The target is a thioredoxin family protein from Succinivibrionaceae.

Target sequence: MSLAINSAADFEREVLGATGQVFAFFTAKWCPYCRIQVPRIEELASKLNFTLDMVDVDAAAGVDDRYDVQTIPSLLVFKEGKLCAREMVAYMQPHELEQWVQAQL

Starting nanobody, numbered sequentially along the chain: EVQLVESGGGLVQPGGSLRLSCAASGGAISSFYVGWFRQAPGKEREFVAAIDASNGVTAYADSVKGRFTISADNSKNTAYLQMNSLKPEDTAVYYCAKALGSRVSDWGQGTLVTVSS

Predicted structure:
Amino acid sequence: MSLAINSAADFEREVLGATGQVFAFFTAKWCPYCRIQVPRIEELASKLNFTLDMVDVDAAAGVDDRYDVQTIPSLLVFKEGKLCAREMVAYMQPHELEQWVQAQL
Amino acid sequence: EVQLVESGGGLVQPGGSLRLSCAASGGAISSFYVGWFRQAPGKEREFVAAIDASNGVTAYADSVKGRFTISADNSKNTAYLQMNSLKPEDTAVYYCAKALGSRVSDWGQGTLVTVSS
Repeated sequence: MSLAINSAADFEREVLGATGQVFAFFTAKWCPYCRIQVPRIEELASKLNFTLDMVDVDAAAGVDDRYDVQTIPSLLVFKEGKLCAREMVAYMQPHELEQWVQAQL
Repeated sequence: EVQLVESGGGLVQPGGSLRLSCAASGGAISSFYVGWFRQAPGKEREFVAAIDASNGVTAYADSVKGRFTISADNSKNTAYLQMNSLKPEDTAVYYCAKALGSRVSDWGQGTLVTVSS
């Protein structure tokens, strides 16, 4: 199940304050490639049982700037509140997205 | 900076159709996403539809899916919003805007759509 991050405070608490690995998916309602990739990453989170937080760049103003997220959708992986991996995922095929995610687990 | 100008708004009966245009200048629409948003009185602006004009990939709000169609004509540097099966709740000022990277910008002035009997 994904968790919605709709403020910088939510991001601090749920992503940076987590005591494990968090996949933060940066998205927006207007983003065409996000519409393609969201169902895919949500399915993977259920299948592979990882924590997925959906960060809305419009609602969580400034978080994208903080991590230099210039293109969405992007997937940033945090462990114990530290950024460990990142990738722009807009054009990934389902098998590429799964392979990348698995490499971070 | 891109300039976006909406047109095509008006008064239409429930169940009717209307086609909005978003004409761009100062940049090619194939270089960014064109988004349509709307704002009803007393409400916040909400997303309606967007298109990557370079390859035709689209997104729609759930409330308009199946009724509205976004398209782009790169040769005319114009995006369109075909609105069918209009309902009174579609009444709003419709804006087009540039979406690129992680931001929406370069908002048009808006065009009023009123759906009323």

All structures and effects on binding described here are computed predictions, not laboratory measurements.

## Lysine at 103

Problem: Indicate whether Arg103→Lys, in the binder's CDR3, raises, lowers or preserves predicted binding.

Solution: It raises it, and this candidate becomes the running best. Lysine keeps both of arginine's salt bridges, to the target's Asp64 and Asp65, and the binder's Ser102 now also packs against Asp64. The slimmer positive side chain may let the loop settle closer to this acidic pair.

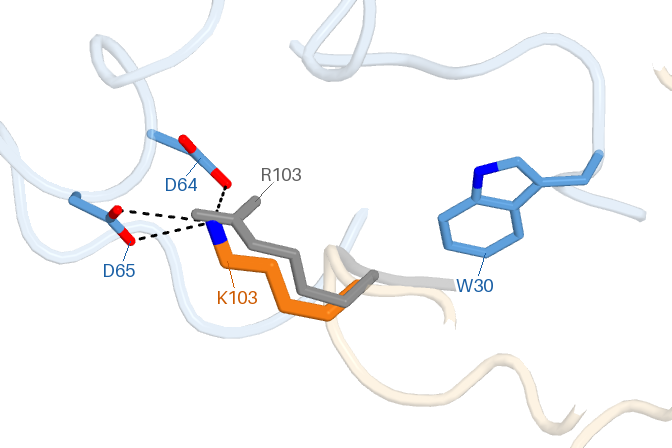
Arg103→Lys near the target's Trp30, Asp64 and Asp65, with the old side chain gray, the new one orange and target residues blue. Dashes in these pictures mark polar contacts in a single prediction; only those that persist from model to model count as bonds in the text.

## Leucine at 102

Problem: How does Ser102→Leu, in CDR3, alter the binder's modelled recognition of the target?

Solution: Predicted recognition worsens sharply. Serine hydrogen-bonds to the target's Asp64 and the backbone of Val69. Leucine lies against the target's Val57, Asp64, Gln70, Thr71 and Ile72, but has no hydroxyl to make either bond. The binder also loses both Lys103 salt bridges and Ala50's contact with the target's Trp30. Broader packing apparently cannot repay those losses.

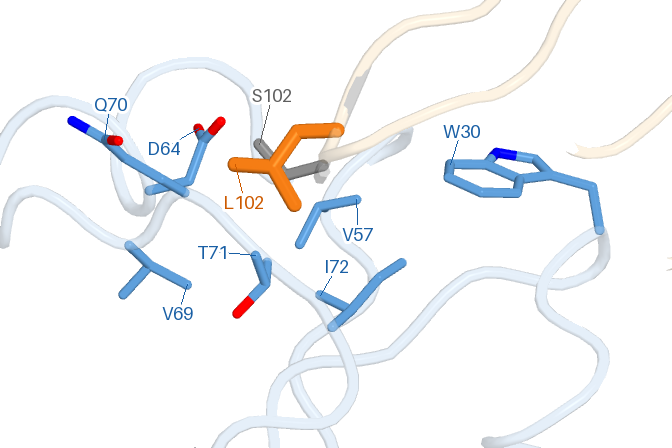
Ser102→Leu among target residues including Asp64, Val69, Gln70 and Ile72.

## Threonine at 33

Problem: Can you say how predicted binding shifts, if at all, with Tyr33→Thr in the binder's CDR1?

Solution: It hardly shifts, so the running best stands. The binder's tyrosine rests on the target's Trp30, Pro32 and Tyr33, whereas threonine reaches only Pro32. The binder's Asp52 also loses its hydrogen bond to the target's Tyr33, while the binder's Val57 picks up the target's Ile36. The contacts do not explain why so much can go at so little cost.

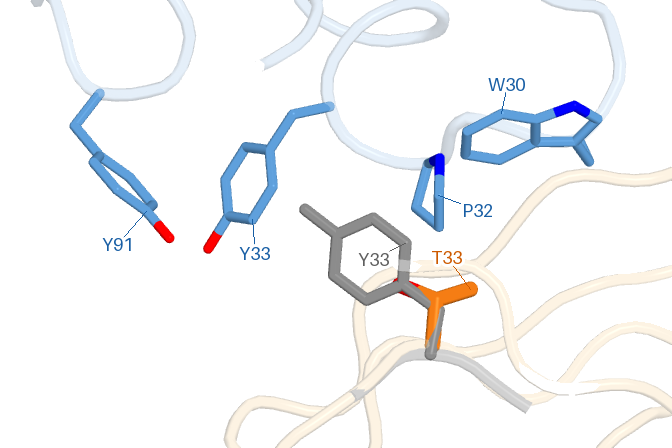
The binder's Tyr33→Thr beside the target's Trp30, Pro32 and Tyr33.

## Lysine at 102

Problem: True or false: Ser102→Lys would boost the binder's predicted affinity.

Solution: False; predicted affinity falls steeply. The new lysine keeps the bond to the target's Val69 backbone and forms salt bridges with Asp64 and Asp65. However, the binder's Lys103 loses those same bridges, and serine's hydrogen bond to Asp64 is gone. A second positive charge seems merely to displace the first from its partners.

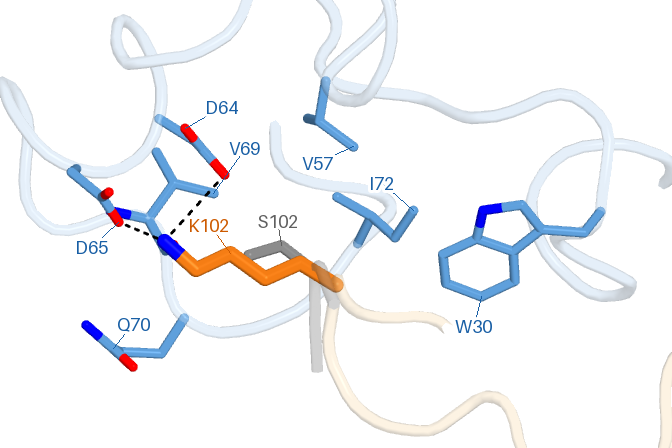
Ser102→Lys with target residues including Asp64, Asp65, Val69 and Gln70.

## Glutamate at 52

Problem: Classify predicted binding after Asp52→Glu, in CDR2, as increased, decreased or unchanged.

Solution: Greatly decreased. Aspartate both hydrogen-bonds to the target's Tyr33 and packs against it. Glutamate keeps the bond but loses the packing. Since the charge is the same, the extra methylene probably spoils a close fit, though the penalty is large for so modest a change in contacts.

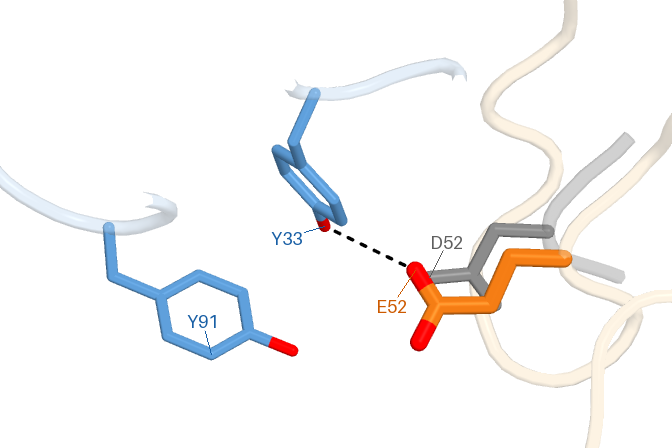
Asp52→Glu beside the target's Tyr33 and Tyr91.

## Tryptophan at 59

Problem: Does Ala59→Trp, in CDR2, raise, lower or preserve predicted binding?

Solution: It lowers it substantially. Alanine only grazes the target's Lys29 to Pro32 stretch and Arg35. Tryptophan presses on Trp30, Pro32 and Arg35 and hydrogen-bonds to the Lys29 backbone, but the binder's Val57 comes away from the target's Tyr33. The large ring may make its own contacts at the expense of the surrounding fit.

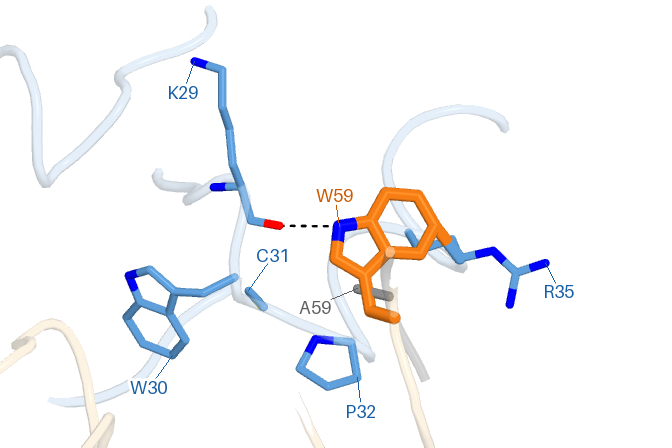
Ala59→Trp with the target's Lys29, Trp30, Cys31, Pro32 and Arg35.

## Lysine at 101

Problem: What does Gly101→Lys, in CDR3, do to modelled recognition of the target?

Solution: Predicted recognition becomes much worse. Glycine sits lightly against the target's Trp30, Gln70, Thr71 and Ile72. Lysine packs on Gln70 but finds no acidic partner. No lost contact accounts for the drop; the loop may need glycine's small size or backbone freedom.

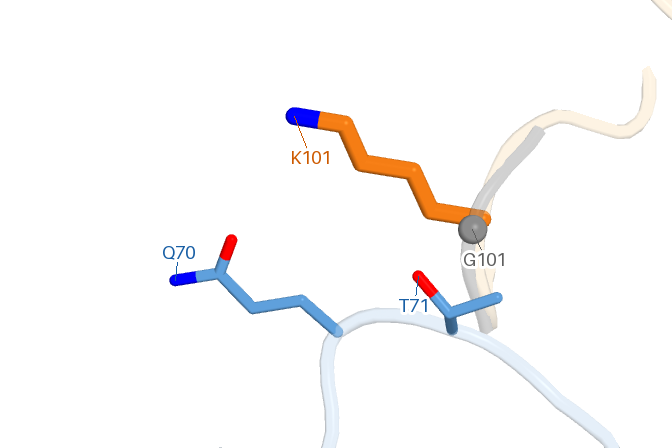
Gly101→Lys near the target's Gln70 and Thr71.

## Leucine at 99

Problem: Which way, if at all, does predicted binding shift with Ala99→Leu in CDR3?

Solution: It shifts far downward. Leucine touches the target's Trp30, as alanine does, but the binder's Tyr33 and Ala50 both lose hold of that ring. Several binder side chains share Trp30, and enlarging this one appears to crowd out others.

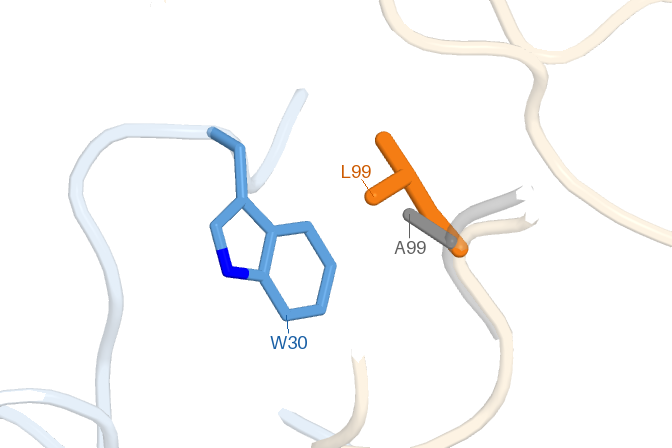
Ala99→Leu beside the target's Trp30.

## Methionine at 33

Problem: True or false: Tyr33→Met in the binder would boost predicted affinity.

Solution: False; predicted affinity goes down. Methionine retains contact with the target's Trp30 and Pro32 but not with its Tyr33. Elsewhere, the binder's Ala59 meets the target's Pro32, and its Ser102 gains a backbone hydrogen bond with the target's Gln70. Threonine gave up more packing here and was tolerated, so losing the aromatic ring cannot by itself explain this result.

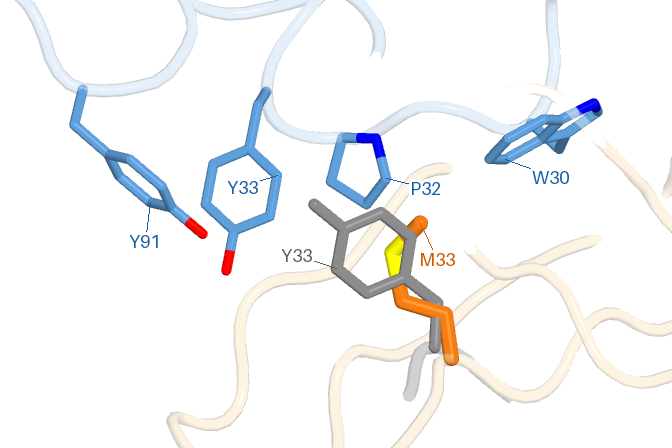
The binder's Tyr33→Met beside the target's Trp30, Pro32 and Tyr33.

## Threonine at 102

Problem: Classify the predicted effect of Ser102→Thr on binding as increased, decreased or unchanged.

Solution: Increased, and the swap joins Lys103 in the running best. Threonine keeps the hydrogen bond and packing with the target's Asp64. It gives up serine's bond to the Val69 backbone but nestles against Val69, Gln70 and Thr71. Unlike leucine or lysine at this position, it leaves the binder's Lys103 salt bridges intact. The site seems to suit a short hydroxyl-bearing side chain, with room for an added methyl group.

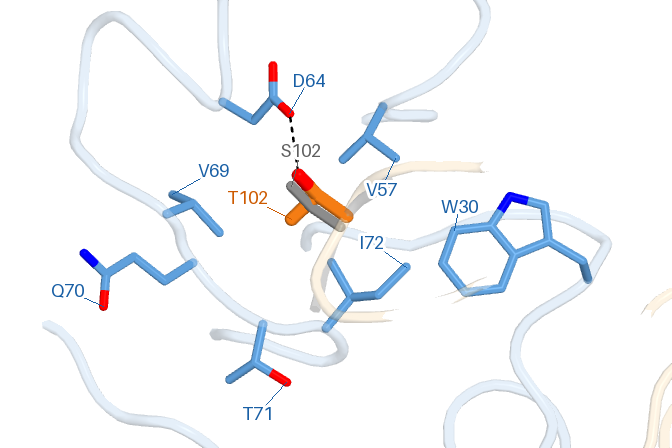
Ser102→Thr among target residues including Asp64, Val69, Gln70 and Thr71.

## Threonine at 31

Problem: Indicate whether Ser31→Thr, in CDR1, raises, lowers or preserves predicted binding.

Solution: It roughly preserves it, and the swap is not carried forward. Neither side chain makes steady contact with the target, so the extra methyl has nothing to offer the interface. Elsewhere, a hydrogen bond to the target's Arg35 moves from the backbone of the binder's Tyr60 to that of Thr58, with no evident benefit.

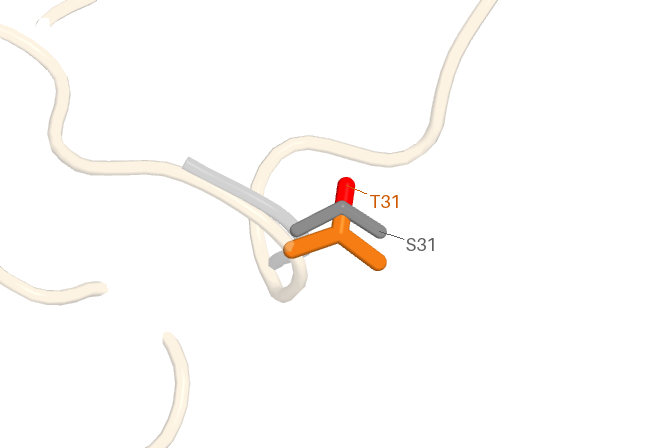
Ser31→Thr, with no target residue close enough to be drawn.

## Valine at 59

Problem: How does Ala59→Val alter modelled recognition of the target?

Solution: Predicted recognition improves, and Val59 joins Thr102 and Lys103 in the running best. Alanine at this stage packs only on the target's Arg35, while valine also reaches Trp30, Cys31 and Pro32. The backbone bond to Arg35 again moves from the binder's Tyr60 to Thr58, but that shift brought no gain in the previous candidate. The likelier reason is that valine fills a small, largely nonpolar space that tryptophan overfills.

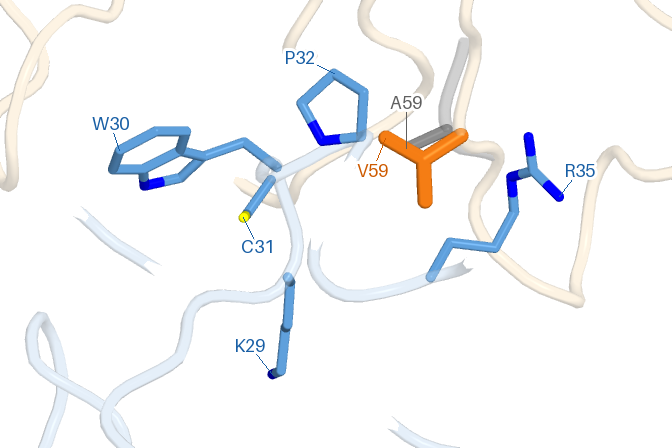
Ala59→Val with the target's Lys29, Trp30, Cys31, Pro32 and Arg35.

## Threonine at 99

Problem: Can you tell how predicted binding shifts, if at all, with Ala99→Thr?

Solution: It shifts downward. Threonine maintains alanine's contact with the target's Trp30, but the binder's Tyr33 parts from that ring, as it did with leucine here. Even a modest, branched side chain appears too large for this spot.

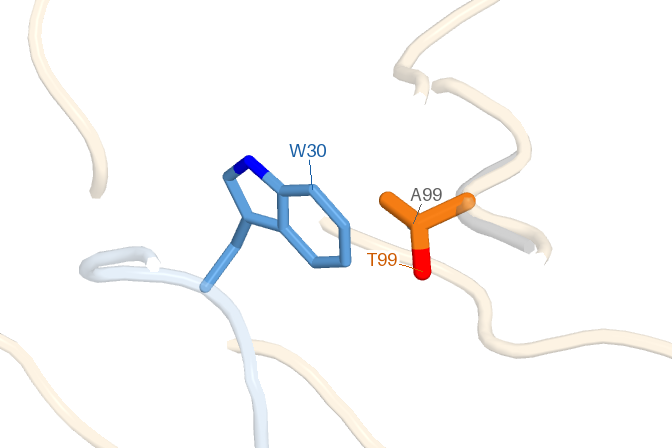
Ala99→Thr beside the target's Trp30.

## Phenylalanine at 51

Problem: True or false: Ile51→Phe, in CDR2, would boost predicted affinity.

Solution: False; predicted affinity stays about level, and the running best keeps isoleucine. Both residues only brush the target's Pro32, and no contact changes elsewhere. This side chain probably serves the binder's own fold more than the interface.

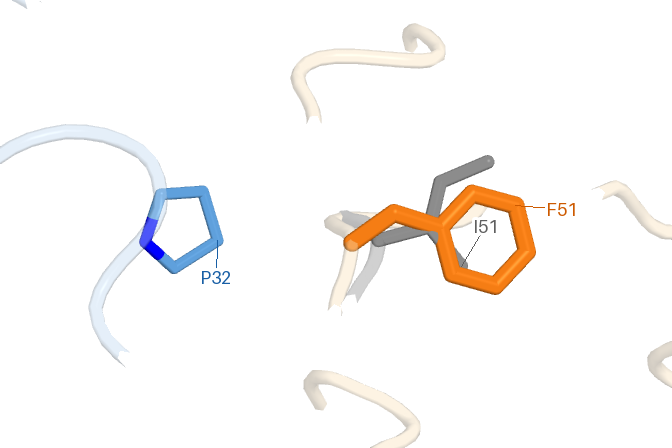
Ile51→Phe near the target's Pro32.

## Glutamine at 57

Problem: Is predicted binding increased, decreased or unchanged by Val57→Gln in the binder's CDR2?

Solution: Decreased. Valine lies against the target's Pro32 and Tyr33, and glutamine trades both contacts for a hydrogen bond to Arg35. The binder's Asp52 also loses its bond and packing with the target's Tyr33. The new polar contact seems a poor substitute for a snug fit against those two rings.

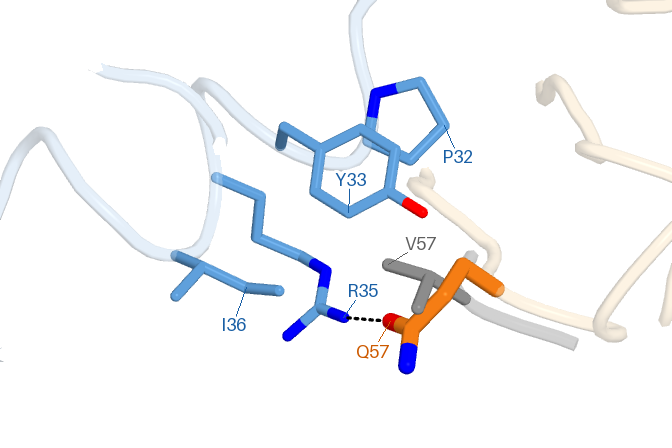
The binder's Val57→Gln with the target's Pro32, Tyr33, Arg35 and Ile36.

## Tryptophan at 57

Problem: Does Val57→Trp in the binder raise, lower or preserve predicted binding?

Solution: It lowers it. Tryptophan keeps contact with the target's Tyr33 and reaches Ile36, but leaves Pro32. The binder's Asp52 again loses both interactions with the target's Tyr33, and its Val59 slips off the target's Cys31. As a polar and an aromatic replacement cause similar losses, valine's compact shape probably helps its neighbours stay in place.

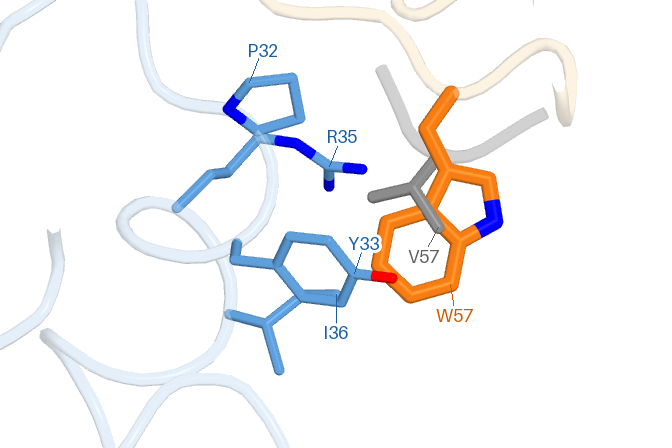
The binder's Val57→Trp with the target's Pro32, Tyr33, Arg35 and Ile36.

## Leucine at 101

Problem: How does Gly101→Leu change modelled recognition of the target?

Solution: Predicted recognition worsens. Despite its size, leucine merely skims the same target residues as glycine: Trp30, Gln70, Thr71 and Ile72. Meanwhile, the binder's Thr102 stops packing against the target's Asp64. Together with the lysine result, this suggests that the loop sits best with no side chain here.

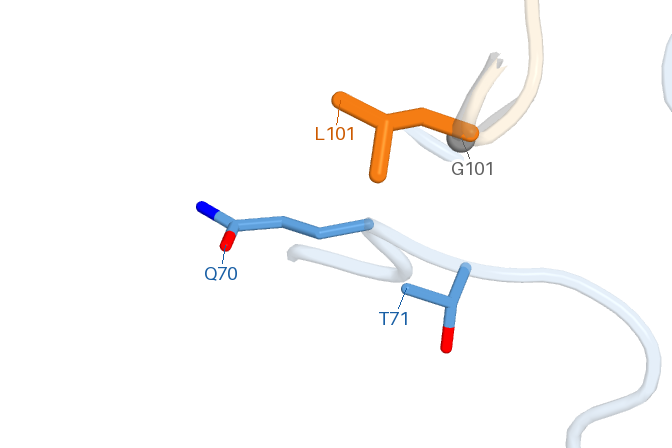
Gly101→Leu near the target's Gln70 and Thr71.

## Methionine at 52

Problem: How does predicted binding shift, if at all, with Asp52→Met?

Solution: It shifts downward. Methionine packs against the target's Tyr33 but cannot reproduce aspartate's hydrogen bond, and the binder's own Tyr33 loses contact with that same target residue. Glutamate kept only the bond, and methionine keeps only the packing. Aspartate seems to have the length and polarity to supply both.

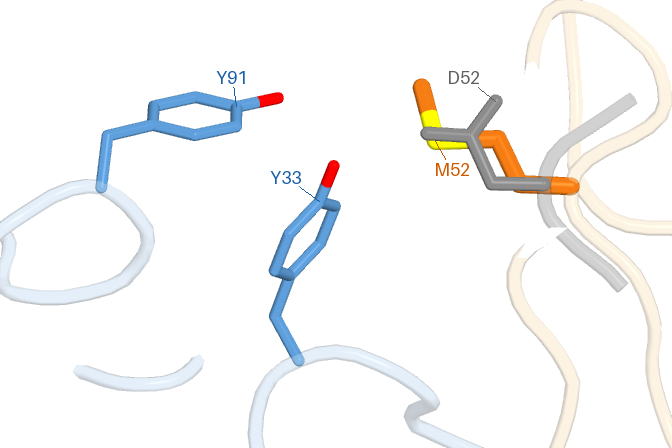
Asp52→Met beside the target's Tyr33 and Tyr91.

## What the target wants

The best design overall carries Ala59→Val/Ser102→Thr/Arg103→Lys. It is predicted to bind far better than the starting nanobody, and its interface is modelled with confidence.

Final sequence: EVQLVESGGGLVQPGGSLRLSCAASGGAISSFYVGWFRQAPGKEREFVAAIDASNGVTVYADSVKGRFTISADNSKNTAYLQMNSLKPEDTAVYYCAKALGTKVSDWGQGTLVTVSS

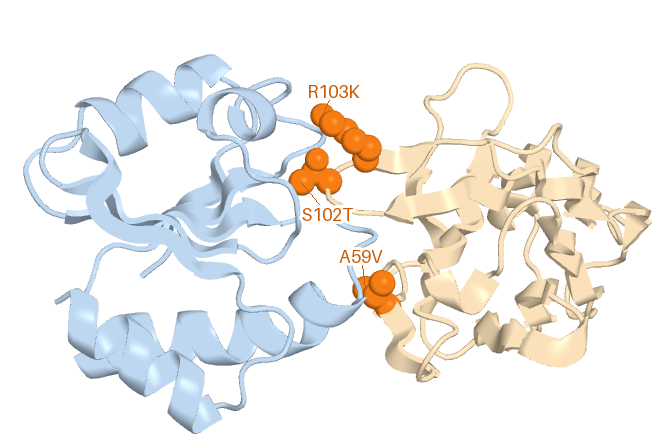
The final complex, with the target pale blue, the binder pale orange and the side chains that differ from the start as orange spheres.

The predictions favor a close fit around the target's Trp30, provided by the binder's Tyr33, Phe37, Phe47, Ala50, Val59, Ala99 and Val104. Position 99 does best as alanine, while 59 benefits from valine's modest extra bulk. The binder's position 33 is less clear, tolerating threonine but not methionine.

At the target's Pro32 and Tyr33, the predictions favor compact valine at binder position 57 and a short hydrogen-bonding aspartate at 52, with the binder's Asn55 also bonding to that tyrosine. At the target's Asp64 and Asp65, they favor lysine at binder position 103, preceded by threonine at 102 for its hydroxyl and packing, and glycine at 101.

They disfavor longer side chains at binder positions 52, 57 and 102, added bulk at 99 and 101, a large ring at 59, and a second positive charge that competes with Lys103. The swaps at 31 and 51 make little difference. Against this target, the predicted gains come from small adjustments that leave the neighbouring contacts largely in place.